# Mutating a minibinder against UPF0179 protein DRN99_00975

The target is UPF0179 protein DRN99_00975, from a Thermoproteota archaeon.

Target sequence: MGKVTLIGKLQARVGWEFIFLGEATACKRCRLRAVCVESLQPERRYTIKNVKRRVFKCQLHGEVVAVEVEPSPLEVAMESRSVHEGAVTQFIEQNCGIACWNKSLCKPVGLPSGTKVKVESDLGEIDCPLGRNLRKCRVIPL

Starting binder: VNILYFSPKEAEFLLEKALELLKKNGKISKKELKKIFEKKFGKVPEEFFQEIFKFIIKKVLKQ

Predicted complex (target, then binder):
């Protein structure tokens, strides 16, 4: 199910992926706020699926266009015992405190801890320096 | 790149640089981080960078 928002005209193309940061201060009193900001959740990652023709004025971007977006699928680390392909579960960041090569999987940008996700695919074992039993999974945030 | 919305690649780059600044200096200067971002991705209005900075700092402090 697609959500509608407004994106700067120069950035609005199908397949473009972005992290929504929420409203800027200037957006708080903008009459387009409901369309632009309220359909999305801050700190979440979205992909543009459709670009509509209608253009609006925006004090921050100049011109914005309406787009349909969906939460972006992404690859994350999940505990092996929690991985059931096709199931809906909550994504929980791994909290280990060390710098390692898996950080972007364990603490992904654009998917807050507690977000419901559908586990689309189990992509295999992660080499965890702490010996944790982690799987790399493709998930679809809900 | 123009920013109320920024790309995951820009976010990951900036997060990496913020962590480097924290390790080197014990703190993350917004002005320094903005200069690093703008050198790679182009000028960004202060109001937009303020929101980016808030997001990055929040993410760094949860590490």
């Amino acid at each position: 199910m697609g959500k509608v928002t407004l994106i700067g005209k120069l950035q609005a193309r199908v397949g473009w992926e972005f992290i929504f940061l929420g409203e800027a201060t200037a957006c708080k009193r903008c009459r387009l706020r409901a369309v632009c900001v309220e359909s999305l959740q801050p700190e979440r990652r979205y992909t543009i699926k459709n670009v509509k023709r209608r253009v609006f004025k925006c004090q921050l971007h100049g011109e914005v266009v309406a787009v349909e977006v969906e939460p972006s699928p992404l690859e994350v680390a999940m505990e092996s015992r929690s991985v059931h392909e096709g199931a809906v579960t909550q994504f929980i960041e791994q909290n280990c405190g060390i710098a390692c090569w898996n950080k972007s999987l364990c603490k992904p940008v654009g998917l807050p801890s507690g977000t419901k996700v559908k586990v689309e695919s189990d992509l295999g074992e992660i080499d965890c320096p702490l010996g944790r039993n982690l799987r790399k999974c493709r998930v679809i945030p809900l | 790149v123009n920013i109320l919305y920024f790309s995951p690649k820009e976010a990951e780059f900036l997060l990496e640089k913020a962590l480097e600044l924290l390790k080197k200096n014990g703190k993350i200067s917004k002005k320094e981080l903005k200069k690093i971002f703008e050198k790679k991705f182009g000028k960004v209005p202060e109001e937009f960078f303020q929101e980016i900075f808030k997001f990055i700092i929040k993410k760094v402090l949860k590490q």

Every structure and binding outcome below was computed, and none was measured.

## Trial 1

The binder bearing p.Glu47Leu and p.Phe55Trp was predicted to underperform the starting design. Glu47 had hydrogen-bonded to the target backbone at Thr25 and Ala26; leucine cannot, and rested against target Leu60 instead. Trp55 kept phenylalanine's target partners, Leu21, Glu43 and Val109, so the extra bulk reached nothing new. Both mutations were dropped.

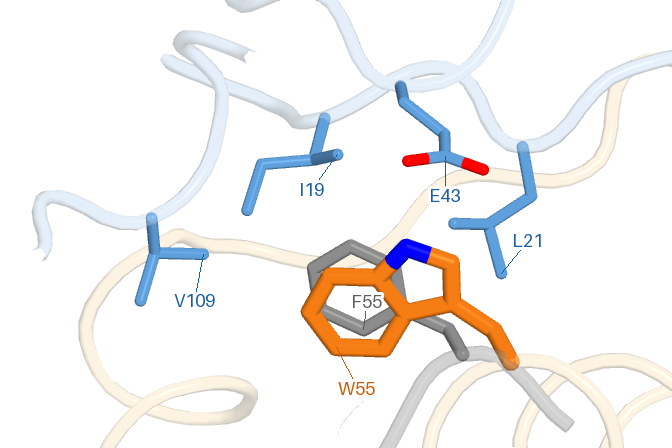
Mutation p.Phe55Trp (old side chain gray, new orange) beside target Ile19, Leu21, Glu43 and Val109 (blue). The close-ups each come from a single predicted structure, whose polar contacts are dashed; the text goes by what most predictions agree on, which may be fewer bonds.

## Trial 2

With p.Val1Leu and p.Pro8Asn, predicted binding went down. Val1 had no stable contact, but Pro8 had nestled against target Glu17, Ile19 and Arg45, where a polar amide may fit poorly. The variant could not be placed reliably, leaving the cause uncertain.

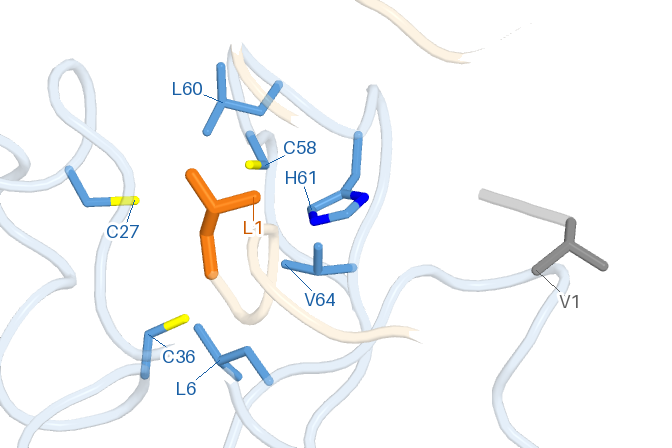
Mutation p.Val1Leu, overlaid on the earlier pose, near target Cys27, Leu60 and His61.

## Trial 3

Against the working design, still the starting binder, p.Phe6Trp likely lost on predicted binding. Phe6, in the binder's first strand, had paired its backbone with target Ile19 and covered Ile19 and Leu21. The larger indole may have crowded that pairing, though the new pose was too uncertain to tell.

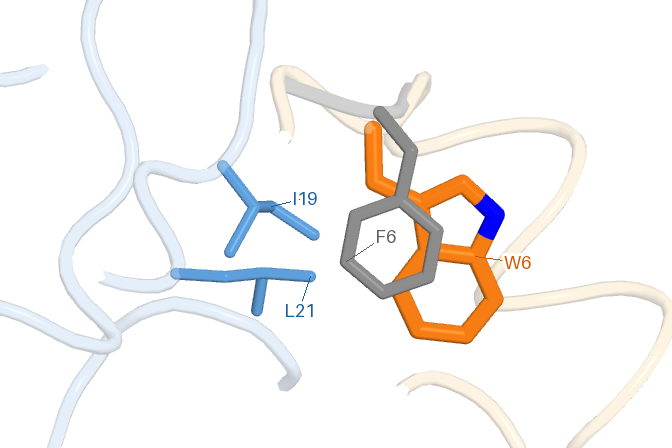
Mutation p.Phe6Trp beside target Ile19 and Leu21.

## Trial 4

The binder bearing p.Pro8Asp and p.Lys58Met was predicted to fall far short of the working design. No dependable pose emerged. Aspartate might be repelled by target Glu17, and methionine cannot form Lys58's salt bridge with target Glu43; either could have contributed.

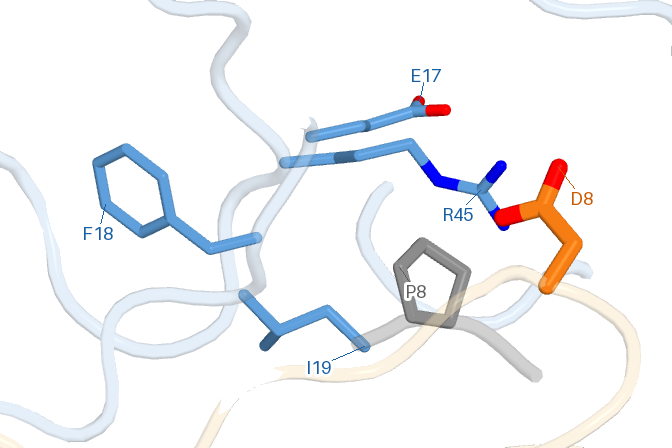
Mutation p.Pro8Asp, overlaid on the earlier pose, near target Glu17, Ile19 and Arg45.

## Trial 5

With p.Lys59Met, predicted binding went up. In the binder's third helix, Lys59 had formed a salt bridge with target Glu93 and a hydrogen bond to the target's Pro108 backbone. Methionine traded these for packing against target Val109, while binder Phe55 gained target Ile19. Exposed salt bridges compete with water, so covering a nonpolar patch was plausibly worth more. This became the working design.

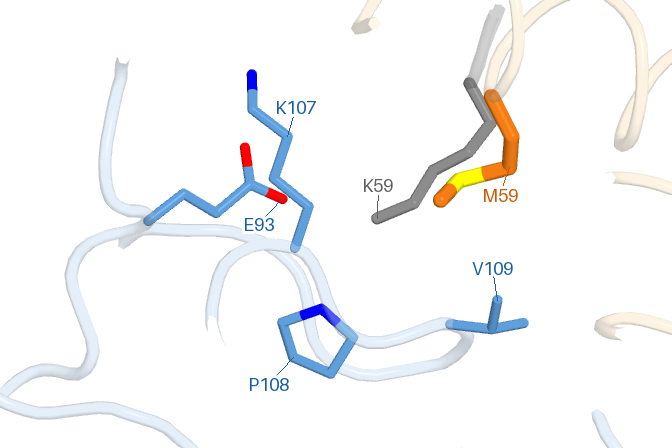
Mutation p.Lys59Met among target Glu93, Lys107, Pro108 and Val109.

## Trial 6

Against the working design, p.Val1Gly with p.Asn2Gly won by a wide margin on predicted binding. Val1 had by now been lying against target Cys27, Leu60 and His61, and Asn2 against target Ile7, Phe18 and Phe20. The glycines only grazed the target, but binder Ile3 gained target Phe20, Cys36 and a backbone hydrogen bond to His61. A slimmer, more flexible terminus may have settled more easily. Both mutations were kept.

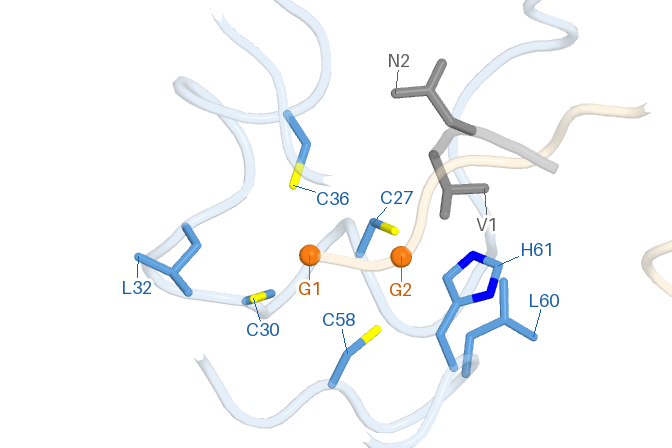
Mutations p.Val1Gly and p.Asn2Gly, with the old binder overlaid on the new pose, near target Cys27, Cys36 and His61.

## Trial 7

The binder bearing p.Leu4Tyr and p.Ser7Phe was predicted to perform far below the working design. Leu4 had made backbone hydrogen bonds with target Leu21 and Gly22, which Tyr4 lacked. Ser7 had brushed target Glu17 through Ile19, and Phe7 brushed only Glu17. The binder's strand seemed to have slipped out of alignment.

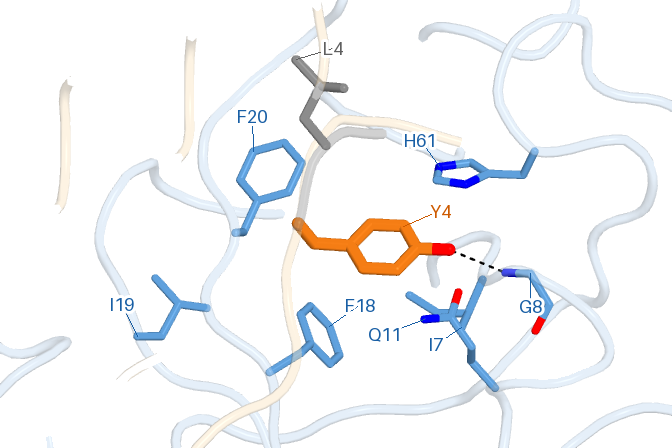
Mutation p.Leu4Tyr near target Phe18, Ile19, Phe20 and His61.

## Trial 8

With p.Leu4Tyr alone, predicted binding stayed put. Tyrosine preserved leucine's backbone bonds to target Leu21 and Gly22 and reached target Leu60, although binder Ile3 and Glu47 lost some packing. This pointed to Phe7, alone or combined with Tyr4, as the previous trial's problem. The working design was unchanged.

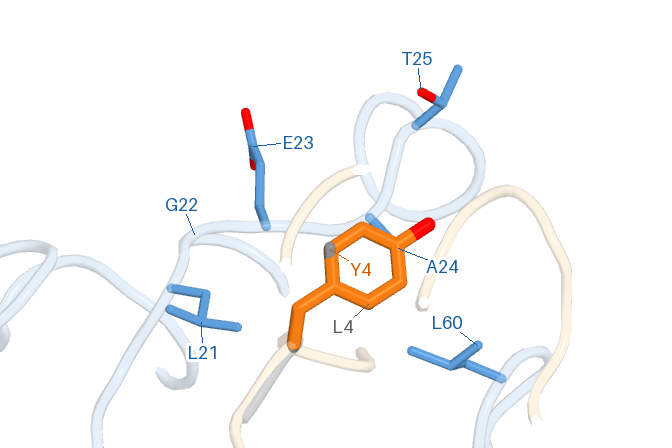
Mutation p.Leu4Tyr beside target Leu21, Gly22, Ala24 and Leu60.

## Trial 9

Against the working design, p.Gly2Ala with p.Ile3Tyr lost heavily on predicted binding. Ala2 gave up glycine's light contacts. Tyr3 merely skimmed target His61, losing isoleucine's backbone bond there and its packing on target Ile7, Phe20 and Cys36. Added bulk probably kept the terminus from seating.

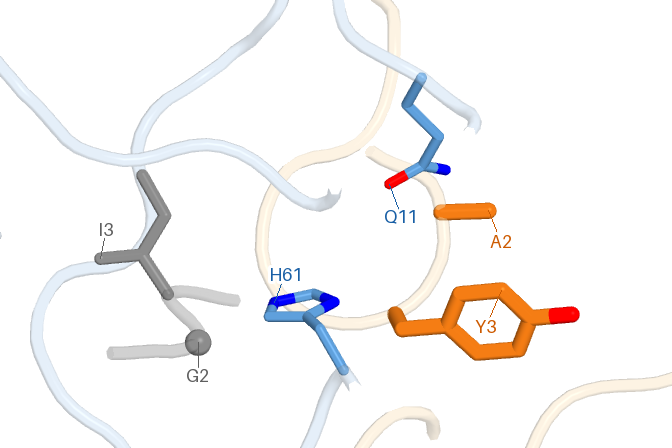
Mutations p.Gly2Ala and p.Ile3Tyr, with the old binder overlaid on the new pose, near target Gln11 and His61.

## Trial 10

The binder bearing p.Gly2Asn and p.Met59Arg was predicted to underperform the working design. Asn2 added hydrogen bonds to target Ala24 and His61, while Arg59 exchanged packing on target Val109 for a salt bridge with target Glu93 and bonds to nearby backbone. As with Lys59, polar contacts may have been a poor substitute for methionine's packing, though Asn2 could share responsibility.

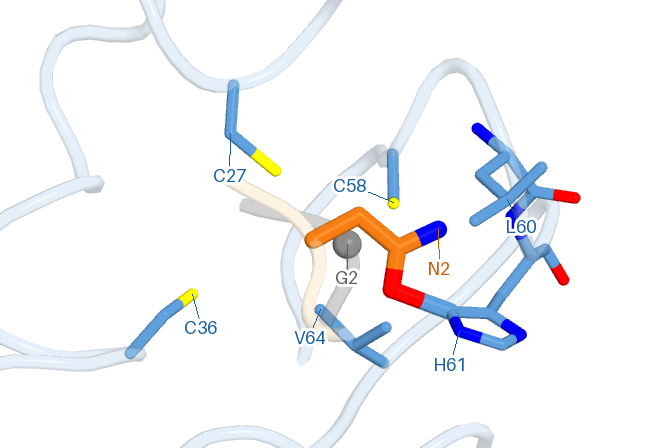
Mutation p.Gly2Asn near target Cys27, Cys58, Leu60 and His61.

## Trial 11

With p.Tyr5Leu and p.Glu47Tyr, predicted binding dropped sharply. Leu5 still touched target Ile7, Trp16 and Phe18, but lacked tyrosine's contact with target His61 and its hydrogen bonds to target Gly8 and Gln11. Tyr47 abandoned glutamate's bonds to target Thr25 and leaned on target Leu60. Two polar anchors vanished together, so their costs could not be separated.

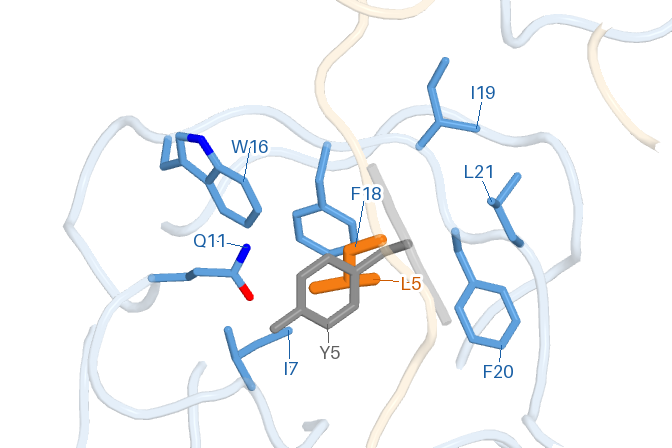
Mutation p.Tyr5Leu among target Ile7, Gln11, Trp16 and Phe18.

## Trial 12

Against the working design, the combination of p.Leu4Met, p.Tyr5Phe, p.Leu15Phe and p.Ile52Met likely lost on predicted binding. Met4 retained the strand pairing, Phe15 lost a faint contact with target Val109, and Met52 grazed target Leu21 as before. Phe5 kept an aromatic ring but no longer hydrogen-bonded to target Gly8 or Gln11, making the missing hydroxyl a plausible but unproven cause.

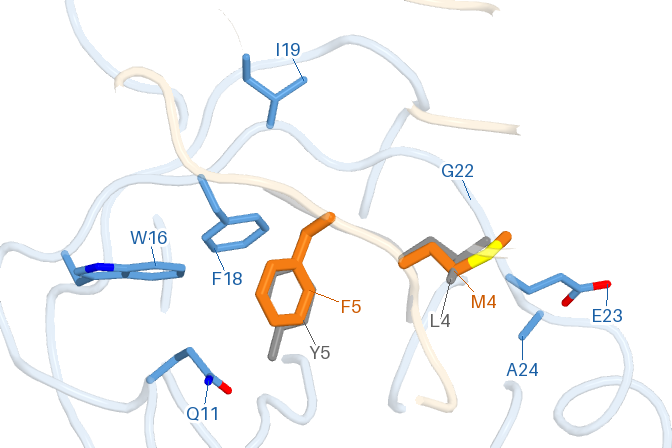
Mutations p.Tyr5Phe and p.Leu4Met near target Gln11, Trp16, Phe18 and Ala24.

## Trial 13

The binder bearing p.Leu4Met and p.Phe6Gly was predicted to trail the working design. Both positions kept their backbone bonds, but Met4 stopped packing against target Gly22 and Glu23, and Gly6 had no side chain to cover target Ile19 and Leu21. Glycine also favors strands poorly, so it may have loosened this segment.

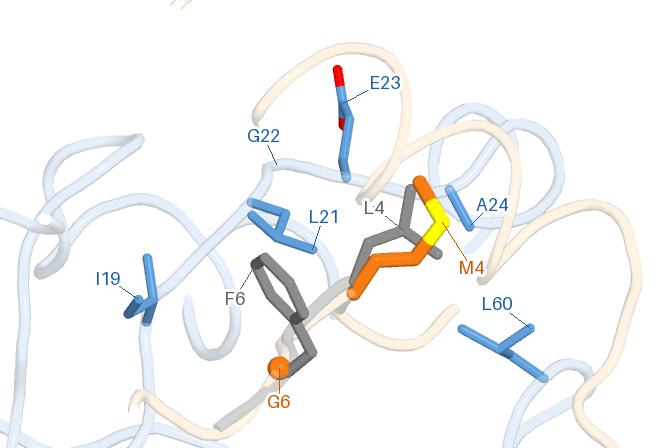
Mutations p.Leu4Met and p.Phe6Gly beside target Ile19, Leu21 and Ala24.

## Trial 14

With p.Phe6Leu, predicted binding held level. Leucine gave up phenylalanine's side-chain contact with target Ile19 but kept the backbone pairing and the packing on target Leu21. A medium-sized nonpolar residue apparently sufficed. The working design retained Phe6.

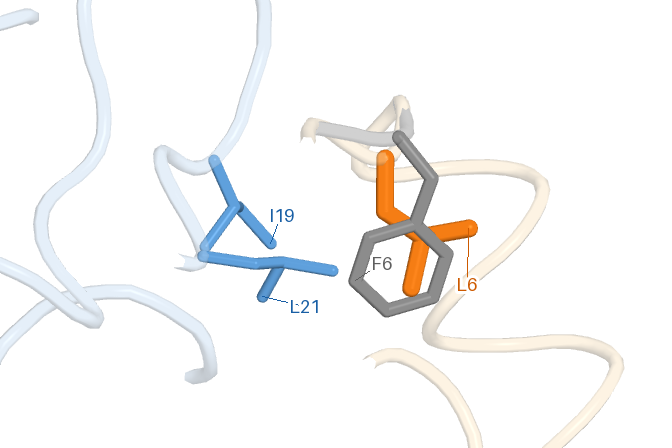
Mutation p.Phe6Leu beside target Ile19 and Leu21.

## Trial 15

Against the working design, p.Glu12Arg with p.Glu51Asp lost badly on predicted binding. Glu12 had lain near target Arg45, which might repel an arginine; Arg12 only brushed target Ser104 and Val109. The shorter Asp51 left target Leu21 to hydrogen-bond with target Thr25. Binder residues 3, 4 and 6 also shed contacts, suggesting a wider shift.

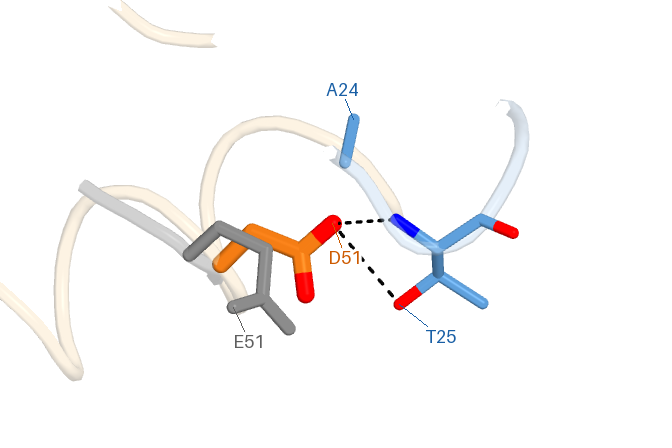
Mutation p.Glu51Asp, with the old binder overlaid on the new pose, near target Ala24 and Thr25.

## Trial 16

The binder bearing p.Phe6Leu, p.Pro8Leu, p.Leu19Glu and p.Glu51Lys was predicted to outperform the working design. Unlike proline, Leu8 has a backbone NH, and it extended the pairing to target Glu17 while reaching target Val109. Glu19, in the binder's first helix, turned an idle position into a salt bridge with target Lys103. Leu6 kept its backbone bond but lost packing, and Lys51 touched target Leu21 more lightly than glutamate had. Leu8 and Glu19 offered the likeliest explanations, though neither was tested alone. All four were carried forward.

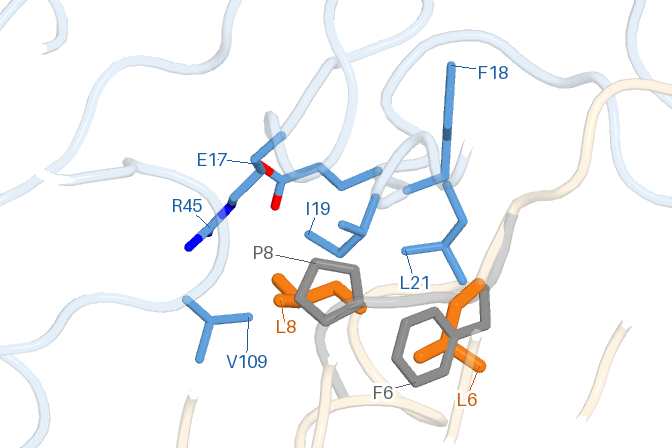
Mutations p.Pro8Leu and p.Phe6Leu near target Glu17, Leu21, Arg45 and Val109.

## Trial 17

With p.Ile3Gly and p.Leu4Tyr, predicted binding rose. Gly3 surrendered packing on target Phe20, Cys36 and Val37 but kept the backbone bond to target His61. Tyr4 remained paired and reached target Leu60, while binder Leu6 and Lys51 settled against target Leu21. Tyrosine alone had been neutral in an earlier background, so glycine's flexibility may have helped it fit. Both joined the working design.

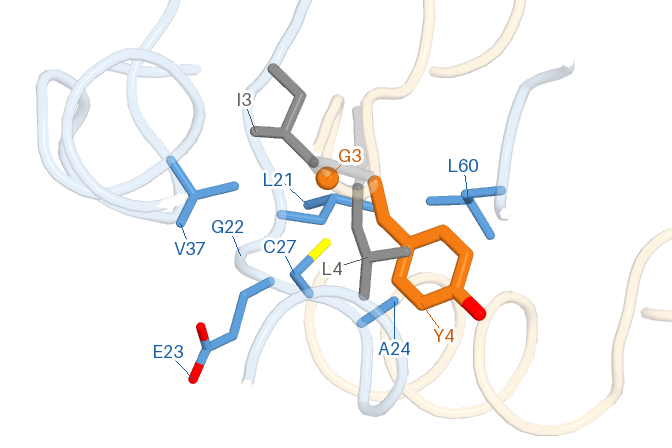
Mutations p.Ile3Gly and p.Leu4Tyr near target Leu21, Ala24, Val37 and Leu60.

## Trial 18

Against the working design, p.Asn25Asp likely tied on predicted binding. Neither residue at this position in the binder's first helix made a lasting target contact, so the added charge had no evident partner. It was not kept.

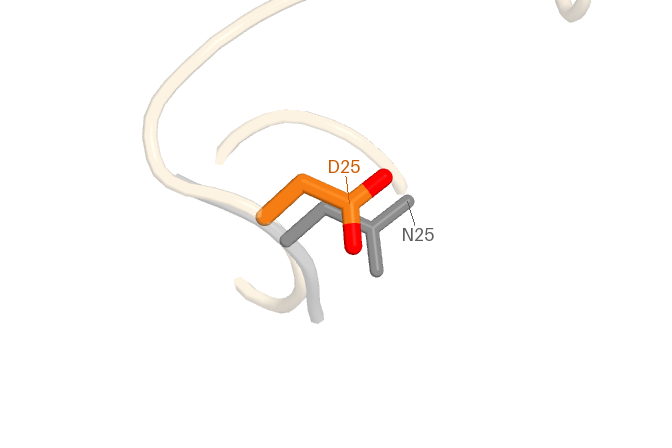
Mutation p.Asn25Asp, with no target residue close enough to draw.

## Trial 19

The binder bearing p.Lys51Trp was predicted to perform like the working design. Tryptophan kept lysine's contact with target Leu21 and added target Gly22, but binder Phe55 lost target Val109. The changes may have cancelled, and Lys51 stayed.

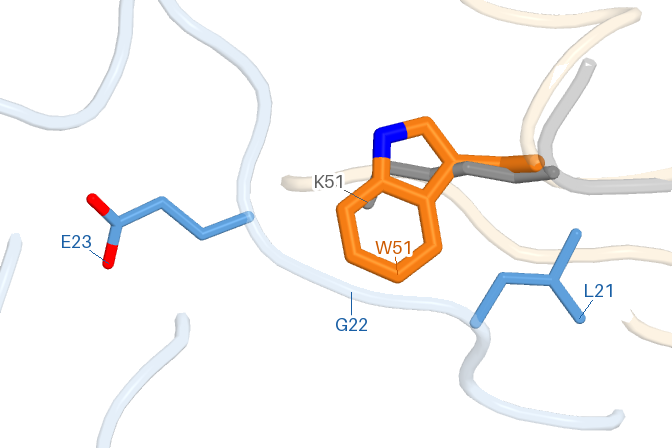
Mutation p.Lys51Trp beside target Leu21, Gly22 and Glu23.

## The final design

The best design overall came from trial 17 and combined the mutations of trials 5, 6, 16 and 17. It was predicted to bind far better than the starting binder, with a confidently modelled interface.

Final binder: GGGYYLSLKEAEFLLEKAEELLKKNGKISKKELKKIFEKKFGKVPEEFFQKIFKFIIKMVLKQ

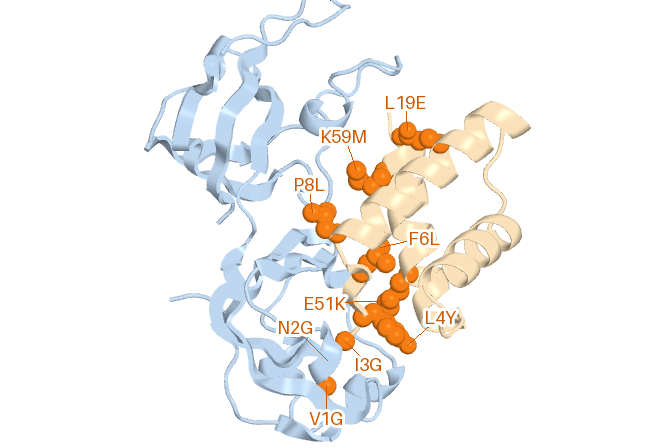
The final complex, with the target pale blue, the binder pale orange and side chains differing from the start as orange spheres.

## What this target wants

The predictions favored backbone pairing of binder positions 4, 6 and 8 with the target stretch from Glu17 to Gly22. Those positions suited tyrosine or leucine at 4, leucine or phenylalanine at 6, and leucine at 8. Between them, the best designs kept a small Ser7 and a Tyr5 whose ring met target Trp16 and Phe18 while it hydrogen-bonded to target Gly8. Glycines at binder positions 1 to 3 were favored beside target His61.

On the binder's helices, the predictions favored nonpolar Phe55 and Met59 against target Val109, with Phe55 also covering target Ile19 and Leu21. Polar support came from binder Glu47 to target Thr25, binder Lys58 to target Glu43, and binder Glu19 to target Lys103.

The predictions argued most directly against tryptophan at binder position 6 and lysine at 59. Combined mutations also cautioned against bulky rings at 3 or 7, glycine at 6, short polar residues at 8, arginine at 12 or 59, aspartate at 51, and removing the hydrogen bonds of Tyr5 or Glu47.